Biochemist: How does a small protein grip a surface where exposed aromatic rings and a methionine lie among charged groups that prefer water? That is the problem on this tyrosine specific protein phosphatases domain-containing protein from Pirellulaceae.

The target is: MERKHFEVRSAYNAKLFRCDRPWAAISITTEGDFPALSEDNRLELLQLVFADTADPDRTDSFTASQAAELLSFVEQVWDRVEVLLIHCEAGMSRSPGVAAALSQINYGDDGPWGEYDFPNSLVYQRLVDGHQQRCATK

The starting 66-residue minibinder is: QPNFKDFSEEQRDKLLELARKKYKGNPKYKEALKKHLDSGEVLVILEEIYKAMPGDEFDKLIKEVQ

Backbone model:
């Protein structure tokens, strides 16, 4: 089975994204200043606010509740979209962390994002743990 | 010393993409960027790359986006 296309971008390049196929977006900012993304063929949008930190004790860090929300969003769109756009500000840590976690969850490997970028470890771990908890309750 | 605030958003993003490709796997590049996981800001990232990498090499990339 072919892998889902995770399109990982900076906020700037996310504004330029266009796709003729059905897609969904996960938009991540530190302060809620989300870029205006195209609506053409975009079926769903999740907007999350959290800082690019691996320290779980920070009040602005990625939380287990946000991880559950993100996983639920992905579950709802997975079979309806061909592309999942995932962006943060620079496109180098938070969004690659999400993509790597989703790749591990669905395909058993982290994908290529650690090759060029620095996937956020807290984001990654909370998504993987959140998935395992969802599986344990079913 | 370049003032990255004077670059357009497009120029800054393109410069960062060029740097990511050129410095893939470079230990100095990786160490410089580990310090800025908290910010995520393209300006801060570009300034740290400029400080960490050989100026003549990075200056060539800067010229490509101007």
């Amino acid at each position: 089975m072919e892998r889902k296309h995770f399109e990982v971008r900076s906020a700037y390049n996310a504004k330029l994204f266009r796709c003729d196929r059905p897609w969904a977006a996960i938009s991540i900012t530190t302060e809620g200043d989300f870029p205006a993304l195209s609506e053409d063929n975009r079926l769903e949008l999740l907007q999350l606010v959290f800082a690019d930190t691996a320290d779980p004790d920070r009040t602005d860090s990625f939380t287990a509740s946000q991880a559950a929300e993100l996983l639920s969003f992905v579950e709802q769109v997975w079979d309806r979209v061909e592309v999942l756009l995932i962006h943060c500000e620079a496109g180098m840590s938070r969004s690659p962390g999400v993509a790597a976690a989703l790749s591990q969850i669905n395909y058993g490997d982290d994908g290529p994002w650690g090759e060029y970028d620095f996937p956020n470890s807290l984001v990654y771990q909370r998504l993987v743990d959140g998935h395992q908890q969802r599986c344990a309750t079913k | 010393q370049p003032n990255f605030k004077d670059f357009s958003e497009e120029q800054r993003d393109k410069l960062l993409e060029l740097a990511r490709k050129k410095y893939k796997g470079n230990p100095k590049y990786k160490e410089a960027l580990k310090k800025h996981l908290d910010s995520g800001e393209v300006l801060v990232i570009l300034e740290e790359i400029y400080k960490a990498m050989p100026g003549d090499e990075f200056d060539k990339l800067i010229k490509e986006v101007q």

Structural biologist: All structures and binding effects here are predicted by computation, not measured. Initially, the binder's first helix lies against the target's Tyr12 and Met92, its second against Phe118 and Asp52, and its third against Ala90 and Met92.

Biochemist: What happens with phenylalanine in place of the binder's Glu10 and tyrosine in place of its Lys24?

Structural biologist: Computed binding goes down. Glu10 rests on target Tyr12, while loop residue Lys24 forms a salt bridge with target Glu115 that tyrosine cannot reproduce. The variant has no reliable placement, so its new contacts are unknown.

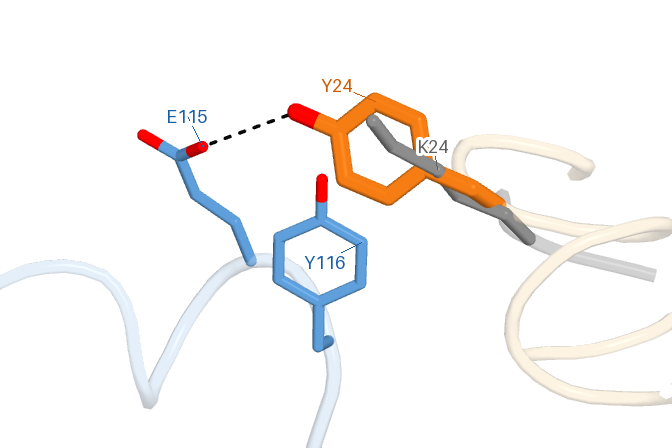
Tyrosine (orange) in place of Lys24 (gray), with target Glu115 and Tyr116 (blue). Throughout, dashed lines are the polar contacts of just the one model drawn; a bond that most other predictions lack is treated as absent in the text.

Biochemist: And tyrosine in place of Leu16, with glutamate in place of Leu33?

Structural biologist: That ranks lower. These leucines cover the target's Met92 and Phe118, respectively. The new arrangement is uncertain, but added bulk or charge may suit those nonpolar partners poorly.

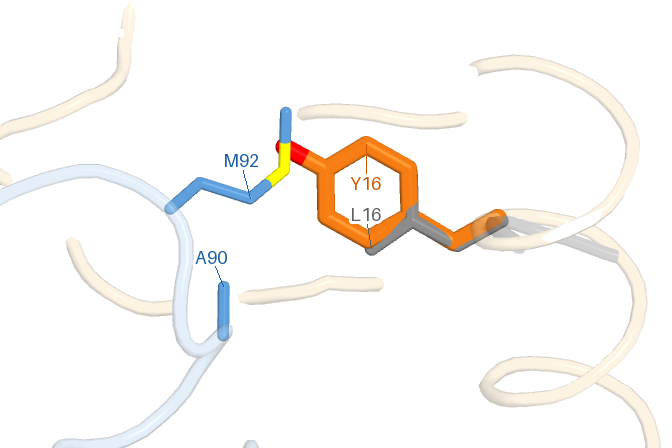
Tyrosine in place of Leu16, overlaid on the earlier pose beside target Ala90 and Met92.

Biochemist: What about alanine in place of His36 and lysine in place of Gly40?

Structural biologist: The modelled interface deteriorates, leaving no dependable pose. His36 has no steady target contact, but loop residue Gly40 grazes target Asp52 and Arg94, where a long side chain might not fit.

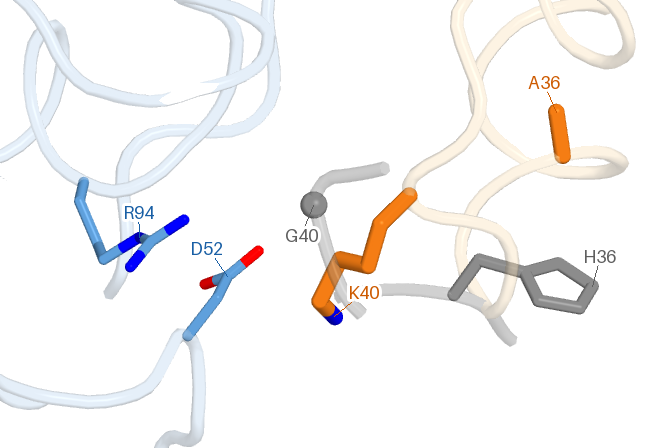
Lysine in place of Gly40 and alanine in place of His36, with target Asp52 and Arg94.

Biochemist: Suppose we have methionine in place of Glu9, isoleucine in place of Tyr29 and phenylalanine in place of Leu33?

Structural biologist: The combination is predicted to be damaging. Methionine cannot keep Glu9's salt bridge to target Lys15, and the other substitutions reshape the second helix near target Phe118. Without a credible pose, the cause stays open.

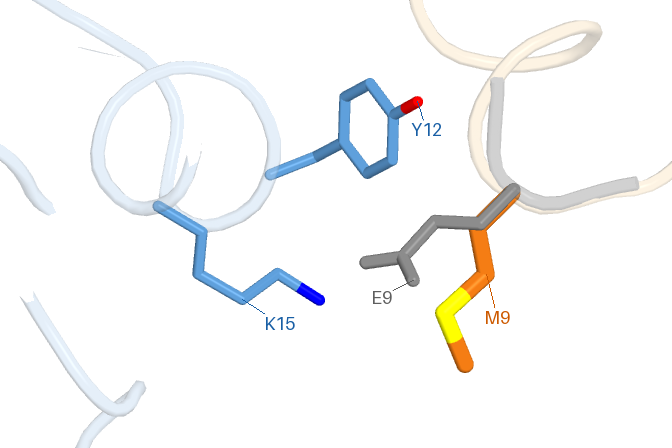
Methionine in place of Glu9, overlaid on the earlier pose beside target Tyr12 and Lys15.

Biochemist: How about proline in place of Asp13, glutamate in place of Arg20 and glycine in place of Ser39?

Structural biologist: This variant ranks lower and cannot be placed reliably. Asp13 hydrogen-bonds to target Ser10 and Asn13, Arg20 pairs with target Asp117, and Ser39 only skims the surface. Proline probably sacrifices those hydrogen bonds and strains the first helix, while glutamate could repel Asp117.

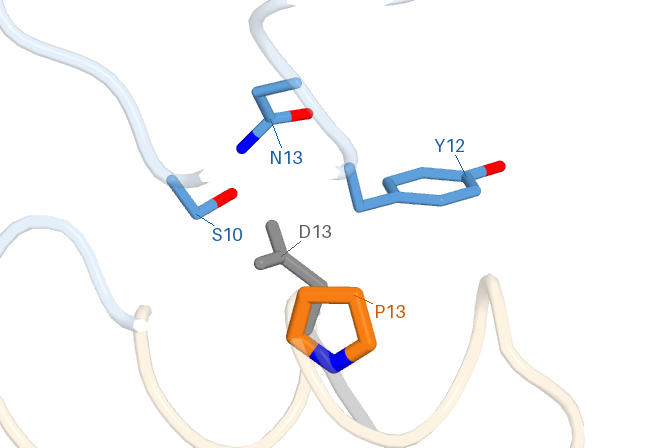
Proline in place of Asp13, overlaid on the earlier pose beside target Ser10, Tyr12 and Asn13.

Biochemist: And glutamine in place of Glu10, phenylalanine in place of Arg20 and glutamate in place of Lys30?

Structural biologist: Computed binding drops. The original residues lie against the target's Tyr12, Met92 and Phe118, respectively, and their replacements' contacts are unresolved. Losing Arg20's salt bridge is one possible cost.

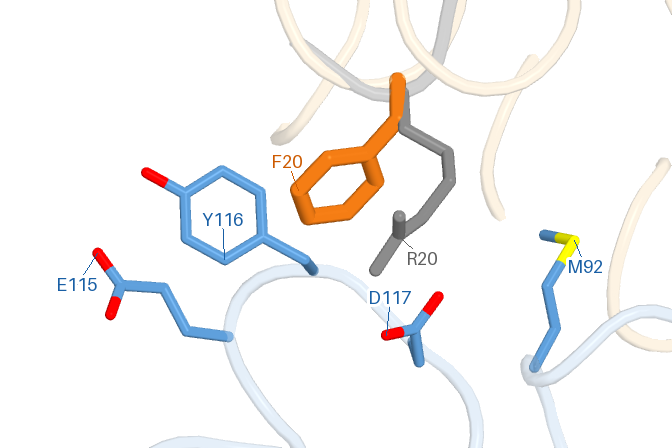
Phenylalanine in place of Arg20, overlaid on the earlier pose beside target Met92, Tyr116 and Asp117.

Biochemist: What does lysine in place of Glu10 do alongside glutamate in place of Leu16?

Structural biologist: The pair is predicted to be damaging, and no clear pose emerges. Lysine reverses the charge beside target Tyr12, while glutamate brings a carboxylate to target Met92, where shedding its water would probably be costly.

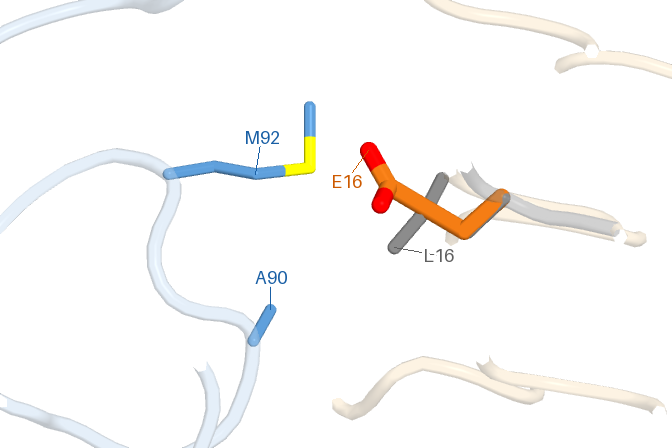
Glutamate in place of Leu16, overlaid on the earlier pose beside target Ala90 and Met92.

Biochemist: Consider tryptophan in place of Leu16, threonine in place of Arg20 and tyrosine in place of Leu37.

Structural biologist: The modelled interface deteriorates. Leu16 and Arg20 both lean on target Met92, and Leu37 on target Phe118. The new geometry is uncertain, though the rings may crowd this patch, and threonine lacks arginine's reach and charge.

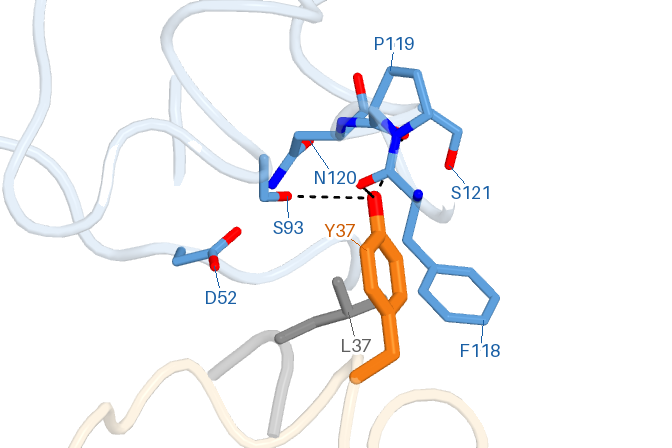
Tyrosine in place of Leu37, with target Asp52, Ser93 and Phe118.

Biochemist: What of alanine in place of Leu33, lysine in place of Leu37 and alanine in place of Val42?

Structural biologist: It ranks lower, with no trustworthy placement. Both leucines meet target Phe118, and Val42 in the third helix meets target Ala90. Shortening two side chains and charging another plausibly erodes that hydrophobic face.

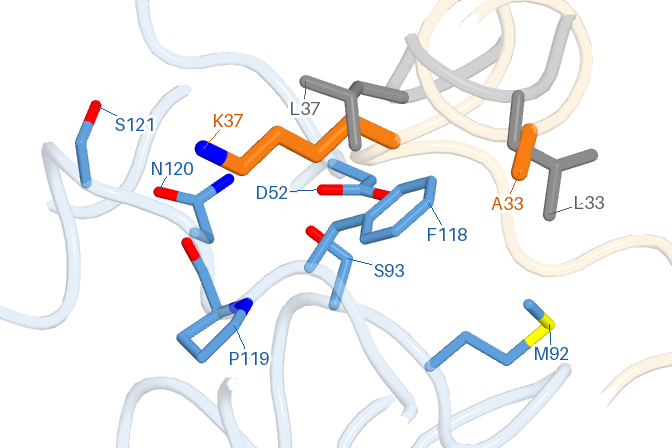
Lysine in place of Leu37 and alanine in place of Leu33, overlaid on the earlier pose near target Met92 and Phe118.

Biochemist: And lysine in place of Glu10, glutamine in place of Glu17 and leucine in place of Met53?

Structural biologist: Computed binding goes up, making this the current lead. Lys10 rests on target Tyr12 as glutamate does. Gln17 newly brushes target Ser10, Asn13 and Ala90, while loop position 53 has no steady target contact either way. These small differences don't explain the gain. Lysine's presence here does suggest that glutamate at 16 is the liability in their earlier pairing.

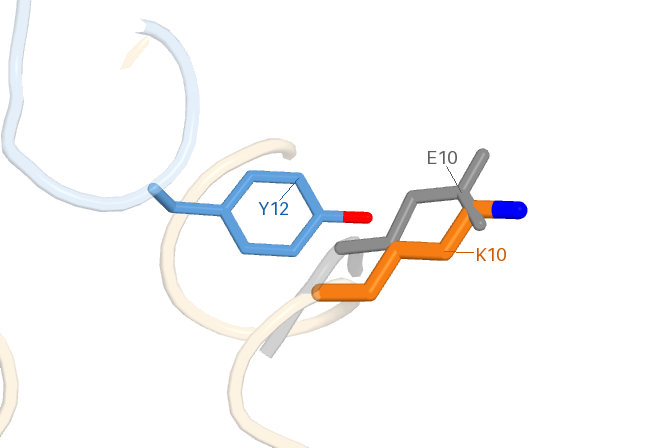
Lysine in place of Glu10, with target Tyr12.

Biochemist: On that lead, what about glutamate in place of Leu16 and phenylalanine in place of Leu37?

Structural biologist: Computed binding falls sharply, and the pose becomes unreliable. In the lead, Leu16 covers target Met92, while Leu37 only grazes target Asp52, Ser93 and Phe118. Charge against methionine is again suspect, although the added ring may contribute.

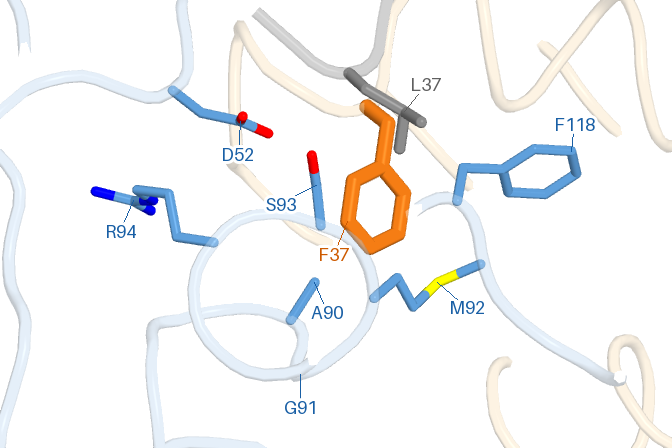
Phenylalanine in place of Leu37, overlaid on the earlier pose near target Asp52, Ser93 and Phe118.

Biochemist: How about arginine in place of Lys34 and glycine in place of His36?

Structural biologist: The modelled interface improves, and both substitutions join the current lead. Lys34 has no steady partner on the target, whereas Arg34 reaches the target's Phe118, perhaps because its flat guanidinium group suits an aromatic ring. Position 36 still lacks a steady contact, though an indirect contribution is possible.

Elsewhere, binder residues Arg20, Lys30 and Leu37 gain packing against target Tyr116, Asp117 and Ser93, respectively. Arg20 loses its salt bridge to target Asp117, and Lys24 loses both its bridge to target Glu115 and its contact with Tyr116.

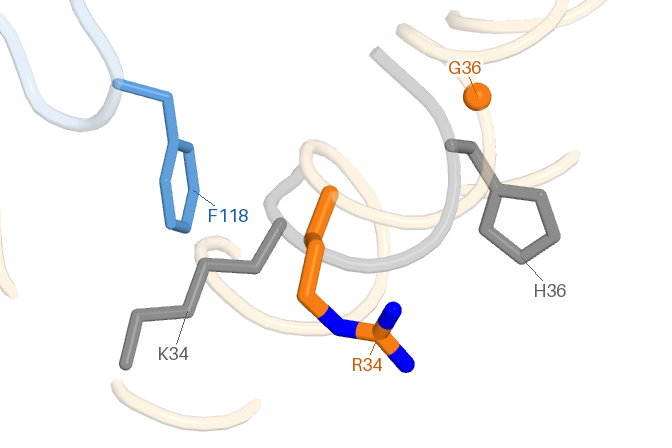
Arginine in place of Lys34 and glycine in place of His36, with target Phe118.

Biochemist: And methionine in place of Arg34, with aspartate in place of Val42?

Structural biologist: That ranks far lower and gives no dependable pose. It replaces the arginine on target Phe118 and puts a charge where valine meets the small, nonpolar Ala90 of the target. Either could be responsible.

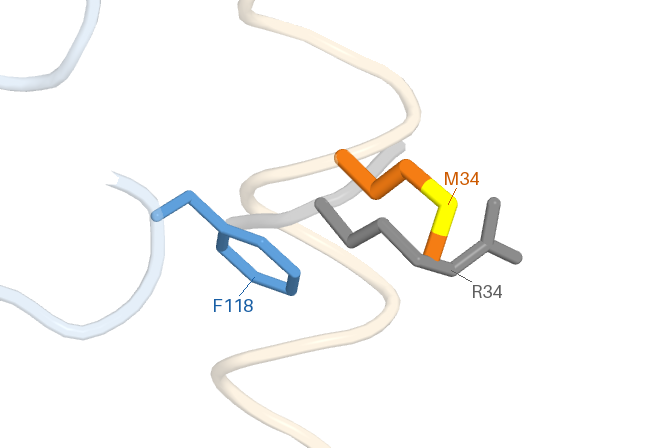
Methionine in place of Arg34, with target Phe118.

Biochemist: What follows from phenylalanine in place of Leu16, serine in place of Leu37 and lysine in place of Val44?

Structural biologist: They are predicted to be severely damaging, with the new contacts unresolved. Serine may be too small to replace Leu37 against target Ser93 and Phe118, and phenylalanine may fit target Met92 poorly. Val44 has no steady target contact, so lysine there might act through the binder's fold.

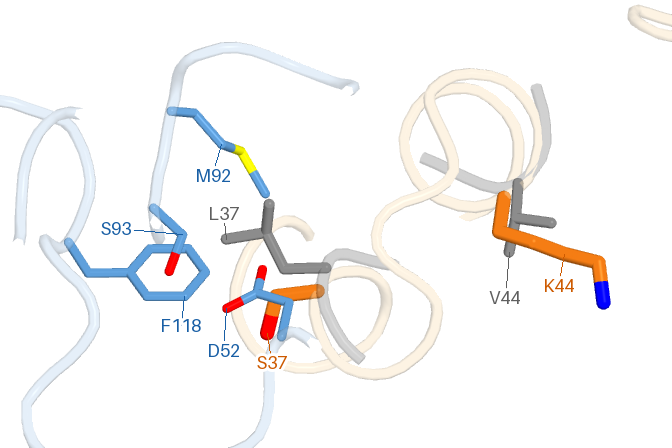
Serine in place of Leu37 and lysine in place of Val44, with target Met92, Ser93 and Phe118.

Biochemist: Suppose we take aspartate in place of Arg34 and tryptophan in place of Asp38?

Structural biologist: The modelled interface deteriorates markedly, leaving the placement uncertain. Aspartate probably cannot match arginine's reach to target Phe118. Asp38 only brushes target Asp52 in this lead, but a bulky indole might crowd that edge.

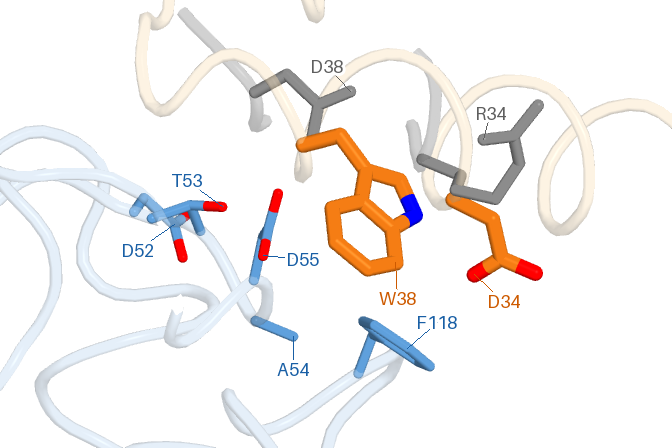
Tryptophan in place of Asp38 and aspartate in place of Arg34, with target Asp52, Thr53 and Phe118.

Biochemist: And glutamate in place of Asp38, with glutamate in place of Asp56?

Structural biologist: This is predicted to be advantageous and becomes the current lead. Each side chain keeps its charge and lengthens by one carbon. Position 38 still just grazes target Asp52, and position 56, in the fourth helix, has no steady target contact before or after. The contacts don't account for the improvement.

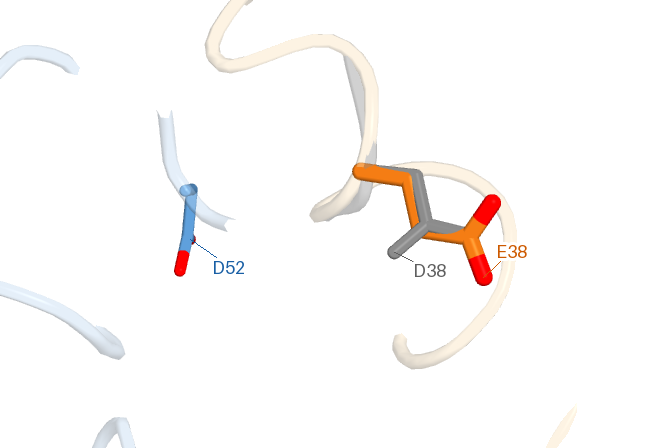
Glutamate in place of Asp38, with target Asp52.

Biochemist: Which design comes out best overall?

Structural biologist: That one, carrying Lys10, Gln17, Arg34, Gly36, Glu38, Leu53 and Glu56. It ranks far higher than the start, and its interface is predicted with confidence.

Its sequence is: QPNFKDFSEKQRDKLLQLARKKYKGNPKYKEALRKGLESGEVLVILEEIYKALPGEEFDKLIKEVQ

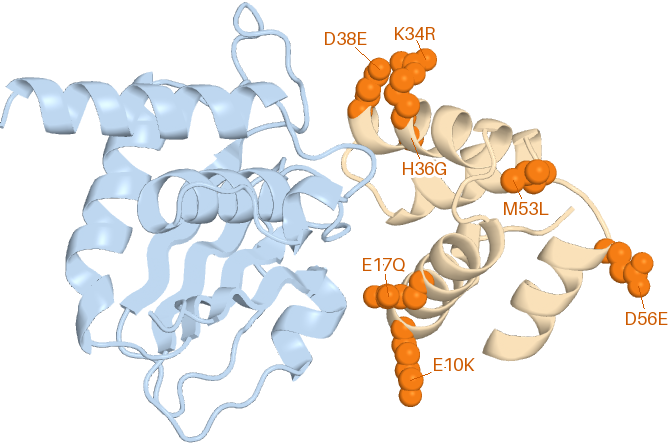
The final complex, with the target pale blue, the binder pale orange and side chains that differ from the start as orange spheres.

Biochemist: So what does this target want from a binder?

Structural biologist: The predictions favor a medium-sized aliphatic face: Leu16 on target Met92, Leu33 on Met92 and Phe118, Leu37 on Ser93 and Phe118, and Val42 on Ala90. Around it they favor long, basic side chains that can also pack: Arg20 on target Met92 and Tyr116, Lys30 on Asp117 and Phe118, and Arg34 on Phe118. The binder's Glu9, Lys10 and Asp13 meet target Tyr12, with Glu9 also pairing with target Lys15 and Asp13 hydrogen-bonding to target Ser10 and Asn13.

They disfavor charging or shrinking the aliphatic face, enlarging its leucines to aromatics, and replacing Arg20 or Arg34. Every variant combines substitutions, so these preferences are inferred from recurring patterns and are not established for any one position.